The target is a MATH domain-containing protein from the Pooideae, a subfamily of grasses, and the sequence used here may be just one domain of it. The binder is a 94-residue minibinder.

Target sequence: PFAFDSSPALVEFAMGNINSCWATHSQPPVSVTSSVCTTEATTAVHKFVVKNYSLLDGMGADKYVTSSKFRVGGYDWWIDLCPDGNSRAPGYVAAFLHLLGEAPPAGVTAKFTLSLLKQDGKVHRDSSPLIITRTFETKGSGWGNLMIIKKSKLRGDCFTIRCDLTVIETPIVQEMLPN

Starting binder sequence: MSKEKKKIALLVVGNPVEVELLKSNVRQAIDLLKSLKDENAEAYLDIRVKKENAKEHLKAIKEIEKENPDVKIKAEAEKDGDDYIIHIEITKKK

A model of the two together, with the target as the first chain:
């Protein structure tokens, strides 16, 4: 259902011709047109489970490990994790969402969050998730958070990067023809 | 907390981008930075551009900084083969 209710008064006109005289006697005819703007969105979650983090912690800054590819909104994505951080935020774990395939000329608009989950599935108290709305315009480009969590705050050797991703489609505008 | 700054980044790998796409990404980063509650948040962009166009891209970034008096933008070009990577840092002015 892409239509939205433009007027609640339309339900009140279920009566027959008794009250239709108000419209025909009191006012000249008015041409009314309308249009509907519909925007679709597709939402999905991807979980990237990282086991044996201690073996990755020494990889060096700006080195990545990559999740499996996942498809949302007709596009393929993956998560890049920097287990030993980005050089601009030493001591932190960084993560990025990447668009893999070709983007249309206007780009792909997406709203996403990269969250860090503990082994019990709950969001880590010391993590700083961000809600990011971006237009991905270049194949392979990524947007991310350099400071997902300070490495010293990680407990245990396993965590999950959870990506909540909503792909927002180009709005469709349709003329509503009166009958 | 004040020492727990939020840092966001855009990494553009692969093909060099034209100046209009660079401008779009810089403006999007500014908008995101302004939407964050952390007044000390920082945004970083690394954008590949063609060597011959690097000056044009740097000029465009300066023009965007003028359009946004509430931010400070640092930009520098780093040679990467036949291309440049423009390293951009955006912060809020005090």
């Amino acid at each position: 259902p892409f239509a939205f209710d433009s007027s609640p008064a339309l339900v009140e006109f279920a009566m027959g011709n008794i009250n239709s005289c108000w419209a025909t006697h009191s006012q000249p005819p008015v041409s009314v047109t309308s249009s509907v703007c519909t925007t679709e969105a597709t939402t999905a979650v991807h979980k990237f489970v990282v086991k044996n983090y201690s073996l990755l912690d020494g990889m060096g800054a700006d080195k990545y490990v990559t999740s499996s590819k996942f498809r949302v909104g007709g596009y393929d994505w993956w998560i890049d994790l920097c287990p030993d951080g980005n050089s601009r935020a030493p001591g932190y774990v960084a993560a990025f969402l990447h668009l893999l395939g070709e983007a249309p000329p206007a780009g792909v608009t997406a709203k996403f969050t990269l969250s860090l989950l503990k082994q019990d599935g709950k969001v880590h108290r010391d993590s700083s998730p961000l809600i990011i709305t971006r237009t991905f315009e270049t194949k392979g480009s990524g947007w991310g958070n350099l400071m997902i969590i300070k490495k010293s705050k990680l407990r245990g050797d396993c965590f999950t990067i959870r990506c909540d991703l909503t792909v927002i489609e180009t709005p469709i505008v349709q003329e509503m023809l009166p009958n | 907390m004040s020492k727990e700054k939020k840092k966001i980044a855009l990494l553009v790998v692969g093909n060099p981008v034209e100046v209009e796409l660079l401008k779009s990404n810089v403006r999007q980063a500014i908008d995101l930075l302004k939407s964050l509650k952390d007044e000390n948040a920082e945004a970083y962009l690394d954008i590949r551009v063609k060597k011959e166009n690097a000056k044009e891209h740097l000029k465009a970034i300066k023009e965007i900084e003028k359009e946004n008096p509430d931010v400070k933008i640092k930009a520098e070009a780093e040679k990467d083969g036949d291309d440049y990577i423009i390293h951009i840092e955006i912060t809020k002015k005090k």

The site centers on the target strand from G140 to N145, which includes W143. Neighboring strands supply Y92, F96, H98, R134 and K150, and loops add R88, L130, E137, L146 and M147. In the starting design, the binder's first strand forms backbone hydrogen bonds with target G142, G144 and L146, while its first helix lies against target R134, E137 and W143.

All structures and binding changes here come from computer prediction, not from lab measurement. Each candidate mutates the working design, meaning the best binder so far, and is compared with it.

The first candidate changes A to M at position 9, in the binder's first strand. The alanine packs against target L146 and makes a backbone hydrogen bond with G144. The short version: likely better binding. The methionine keeps both interactions and also reaches target F96, so its longer, flexible side chain probably fills hydrophobic space that alanine leaves empty. M9 joins the working design.

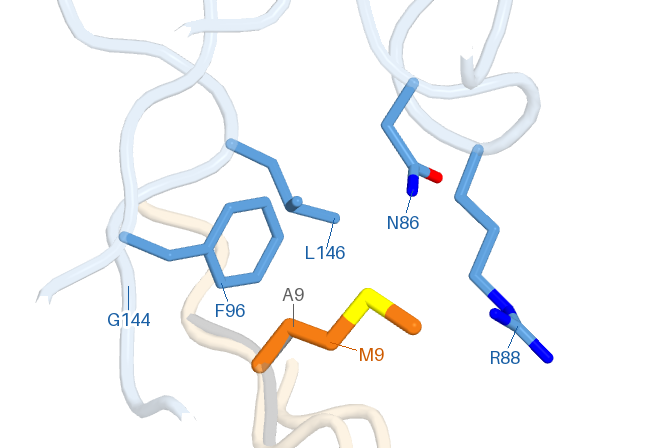
A to M at position 9 near target F96, G144 and L146, with the old side chain in gray, the new one in orange and target residues in blue. Each close-up shows one of several predicted models, with close polar atoms joined by dashes; the text counts only contacts that most of the models share.

Further along that strand, the next candidate changes L to K at position 11. The leucine rests on target F96 and pairs with the G142 backbone. When this mutation enters the working design, predicted binding declines. The lysine only grazes target S141 and G142, having lost both the packing and the hydrogen bond. A charged tip is probably a poor replacement for leucine beside an aromatic ring, and L11 stays.

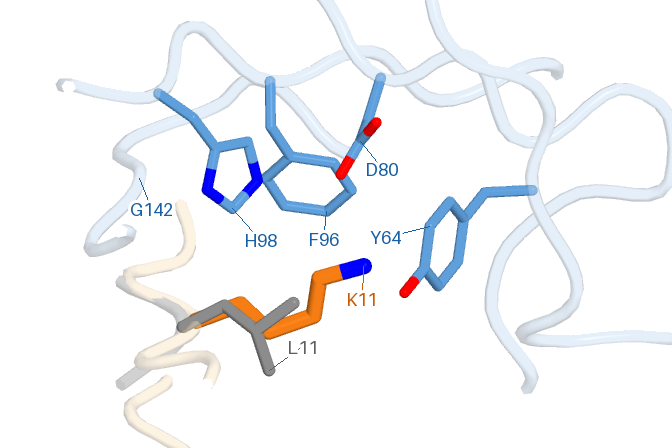
L to K at position 11, with target F96, H98 and G142.

Two mutations then come together: K to L at position 6, in a loop, and D to N at position 46, in the second strand. K6 hydrogen-bonds to target S128 and packs on L130, while D46 forms a salt bridge with target R88. Relative to the working design, the pair makes a better predicted binder. L6 keeps only the L130 contact, and N46 hardly meets R88, but binder I8 now packs on target L130 and binder L10 on target G142. A closer fit of the first strand may outweigh the lost polar bonds, though neither mutation can be credited alone. Both are carried forward.

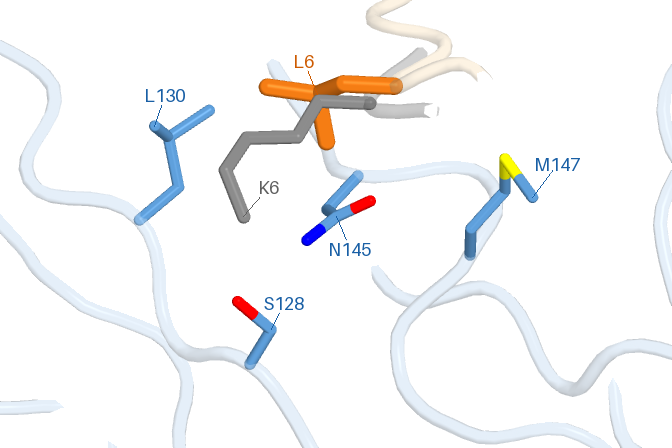
K to L at position 6, with target S128, L130 and M147.

Another candidate combines K to L at position 7, in the first strand, with L to Q at position 32, in the first helix. K7 hydrogen-bonds to the backbone of target R88, pairs with the L146 backbone and packs on L146 and M147. L32 lies against target R134. The predicted effect on binding is strongly unfavorable. L7 adds a contact with target A89 but loses the R88 bond, and Q32 trades its packing for a hydrogen bond to the backbone of target I131. Binder I8, L10 and Y44 also lose contacts, which suggests a wider loosening of the interface. Neither mutation is kept.

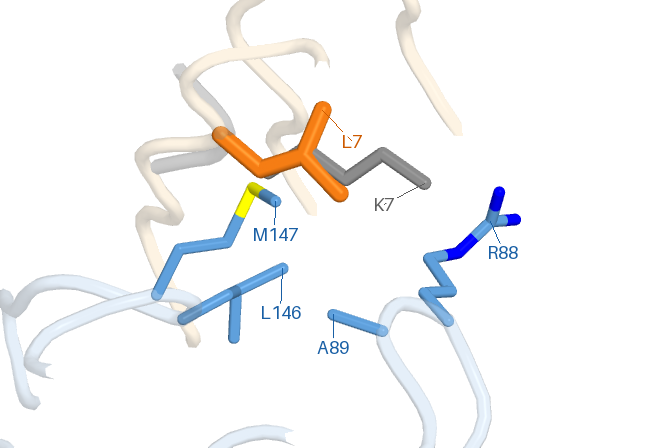
K to L at position 7, with target R88, A89, L146 and M147.

Next come L to I at position 10 and S to A at position 24. In the first strand, L10 packs on target G142 and W143, and in the helix, S24 hydrogen-bonds to target E137. For this variant, the computed strength of binding shrinks sharply. The prediction cannot place the binder reliably, so there are no new contacts to interpret. Isoleucine's branching near the backbone or the loss of the serine hydroxyl could be responsible, and both mutations are dropped.

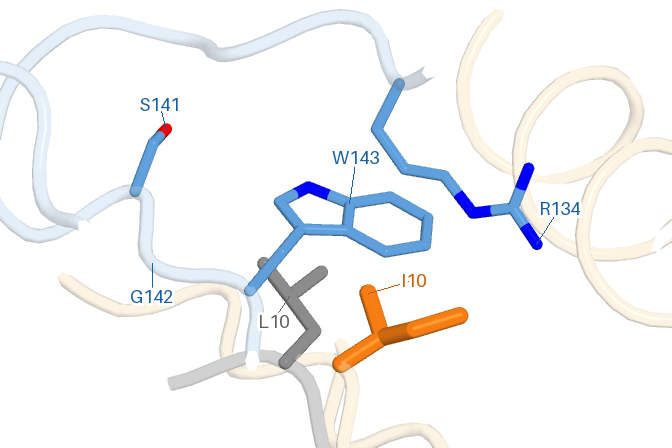
L to I at position 10, with target R134, G142 and W143.

K to L at position 7 is then tested alone, again replacing the lysine that reaches the target's R88 backbone and lies over L146 and M147. Our model suggests that it hinders recognition of the target. Leucine preserves the packing and the backbone pairing, but has no amino group to bond with R88, which likely explains the loss. The drop is smaller than with the earlier pair, implying that Q32 did additional harm there. K7 stays.

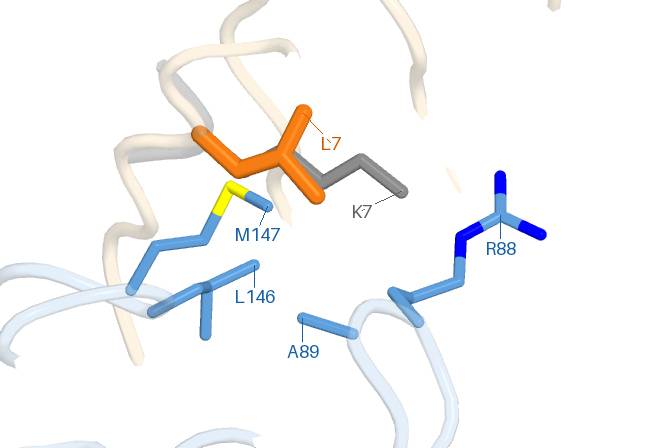
K to L at position 7 on its own, with target R88, A89, L146 and M147.

The following candidate pairs L to F at position 10 with L to Q at position 32. These leucines pack on target G142 and W143 and on target R134, respectively. In short, binding is likely much worse. F10 makes only marginal contact with target G142, W143 and G144, and Q32 again bonds to the I131 backbone in place of packing on R134. The rigid ring may fit poorly where leucine sits, but the two effects cannot be separated. Both leucines remain.

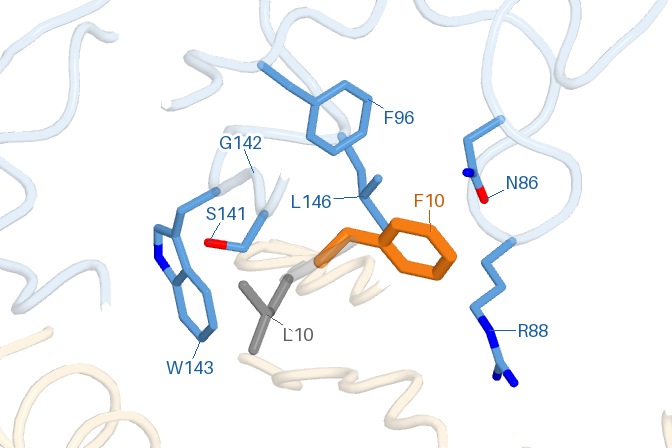
L to F at position 10, with target S141, G142 and W143.

L to K at position 11 returns, now in a working design that includes L6 and N46. The leucine still packs on target F96 and pairs with G142. With this mutation introduced, modelled binding declines steeply. This time the lysine keeps the backbone bond and lies against target F96 and H98, while binder L10 loses its contact with G142. Both lysine candidates fit the idea that a charge is costly on this aromatic patch, even when contacts survive. The mutation is discarded.

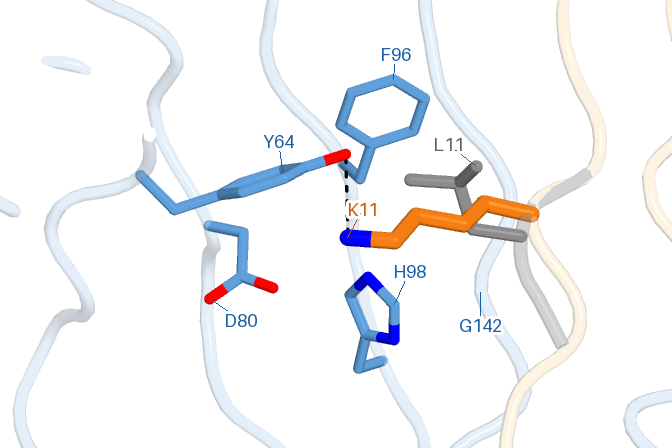
L to K at position 11 in the updated binder, with target F96, H98 and G142.

The next candidate shortens two side chains: E to D at position 4, in a loop, and I to V at position 8, in the first strand. E4 hydrogen-bonds to target Y92 and forms a salt bridge with K150, and I8 packs on target L130. Compared with the working design, this is predicted to be a better binder. D4 keeps the Y92 bond and now packs on that residue, though without the salt bridge. V8 only brushes target L130, G144 and L146, and binder L10 loses its G142 contact. These changes do not readily explain the gain or assign it to either mutation. Both enter the working design.

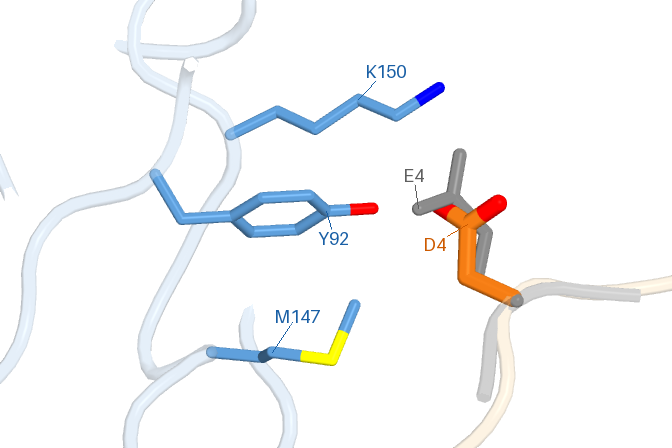
E to D at position 4, with target Y92, M147 and K150.

In the helix, A to S at position 29 replaces a methyl group that packs on target W143. The expected effect is unfavorable for binding. The serine scarcely reaches target R134 or W143, and binder Q28 also loses its packing on W143, although binder L6 gains contact with target L130. A hydroxyl with no hydrogen-bond partner probably suits the tryptophan's surroundings less well than a methyl. A29 stays.

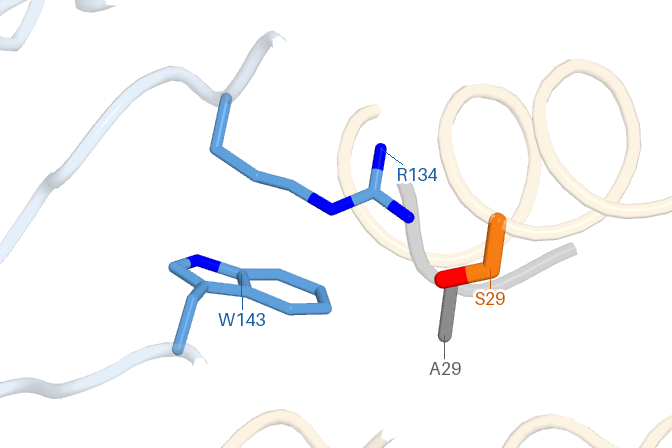
A to S at position 29, with target R134 and W143.

Later in the same helix comes S to D at position 35, where the serine makes only faint contact with target R134. For this variant, the predicted strength of binding grows. The aspartate forms a salt bridge with R134, and the backbone of binder D31 gains a hydrogen bond to the same arginine. Pairing with that positive charge plausibly outweighs the loss of binder A29's packing on target W143. D35 is carried forward.

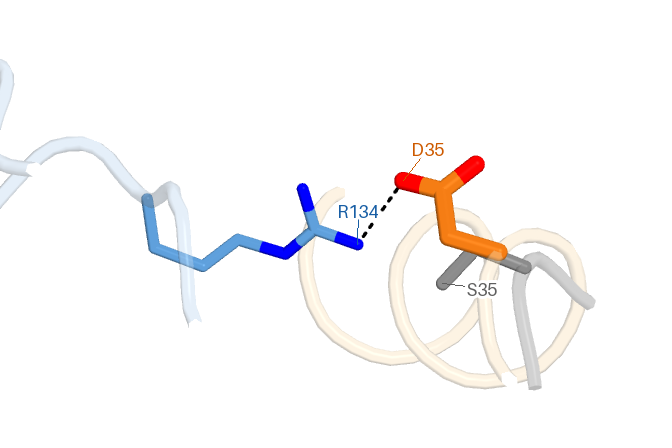
S to D at position 35, with target R134.

One candidate places two aromatic rings near the binder's N-terminus: D to F at position 4 and L to F at position 6. D4 bonds to and packs on target Y92, while L6 by now only skims target L130 and M147. The model suggests that the pair hinders recognition. F6 packs on L130, but F4 moves to the target stretch from D126 to P129. Leaving Y92 may be the cost, though neither mutation is tested alone. The working design is unchanged.

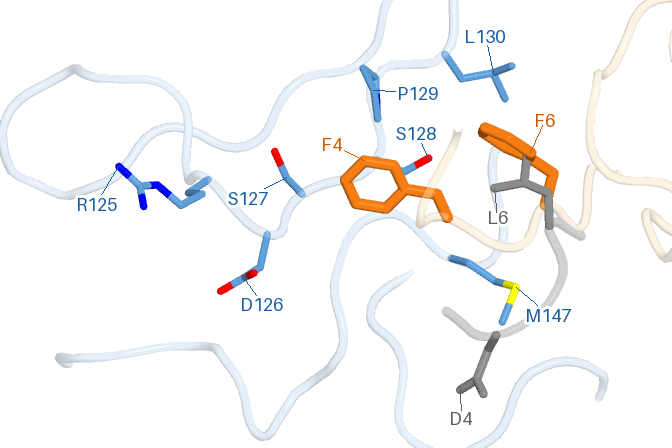
D to F at position 4 and L to F at position 6, with the old binder laid onto the new pose near target D126 to L130 and M147.

Back in the helix, L to K at position 21 replaces a leucine lying against target E137. The short version: binding is likely better. The lysine has only slight contact with target P105 and E137 and forms no salt bridge, while binder A29 regains its packing on target W143. A positive charge may suit the acidic neighborhood better than leucine does, but the direct contacts explain little. K21 joins the working design.

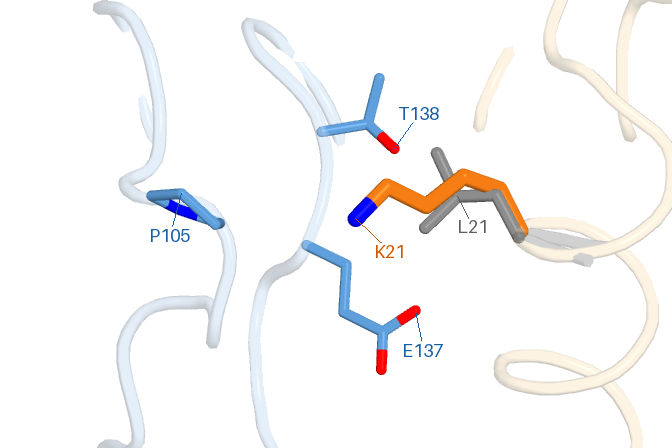
L to K at position 21, with target P105, E137 and T138.

V to I at position 8 restores the starting residue in the first strand, where valine lightly touches target L130 and G144. When it is introduced, predicted binding falls sharply. Isoleucine's own contacts are just as faint, but binder Q28 loses a hydrogen bond to target E137 and binder L36 loses its packing on target L130. The extra carbon may shift how the helix sits, which would also suggest that valine contributed to the earlier paired gain. V8 stays.

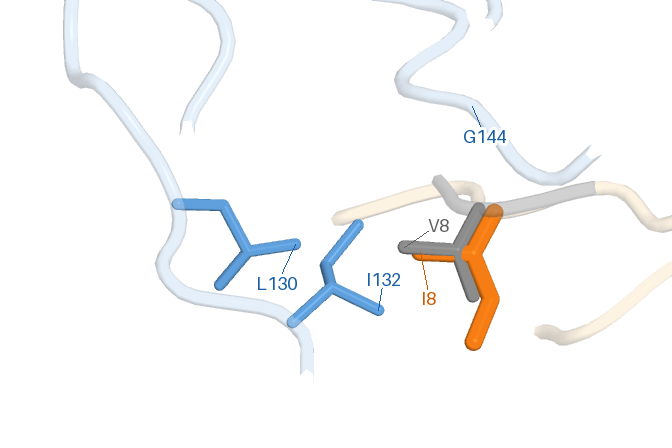
V to I at position 8, with target L130, I132 and G144.

In the second strand, Y to F at position 44 removes the hydroxyl from a ring that packs on target R88 and L146. Relative to the working design, this makes a roughly equivalent predicted binder. Phenylalanine keeps both contacts, and binder K7 adds one with target A89. The ring, rather than the hydroxyl, seems to do the work. With no clear gain, Y44 is retained.

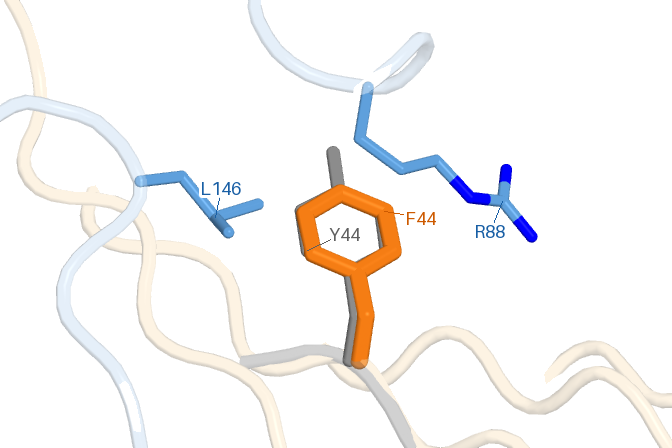
Y to F at position 44, with target R88 and L146.

The best design overall is the working design reached with L to K at position 21. It differs from the start at D4, L6, V8, M9, K21, D35 and N46, and is predicted to bind far better, with a confidently modelled interface.

Final binder sequence: MSKDKLKVMLLVVGNPVEVEKLKSNVRQAIDLLKDLKDENAEAYLNIRVKKENAKEHLKAIKEIEKENPDVKIKAEAEKDGDDYIIHIEITKKK

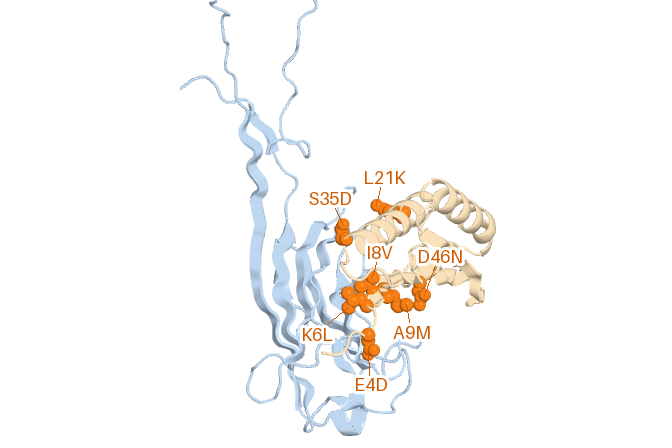
The whole final complex, with the target in pale blue, the binder in pale orange and side chains that differ from the start as orange spheres.

For this target, the predictions favor a binder strand that pairs with the target backbone at G142, G144 and L146 through binder positions 11, 9 and 7. Position 7 suits lysine, which both packs and reaches the target's R88 backbone. Methionine at 9 and leucine at 11 cover target F96, leucine at 10 rests on target W143, and position 8 does better with valine than isoleucine. Around the strand, the favored design has aspartate at 4 beside target Y92 and K150, and an aromatic ring at 44 against target R88 and L146.

Along the helix, the predictions favor aspartate at 35 opposite target R134, nonpolar A29 and L32 against target W143, and lysine at 21 near target E137, which binder S24 and Q28 engage through hydrogen bonds. They disfavor lysine at 11, leucine at 7, isoleucine at 8 and serine at 29. Glutamine at 32, replacements for L10 or S24, and phenylalanines at 4 and 6 also warrant caution, although that evidence comes only from paired mutations.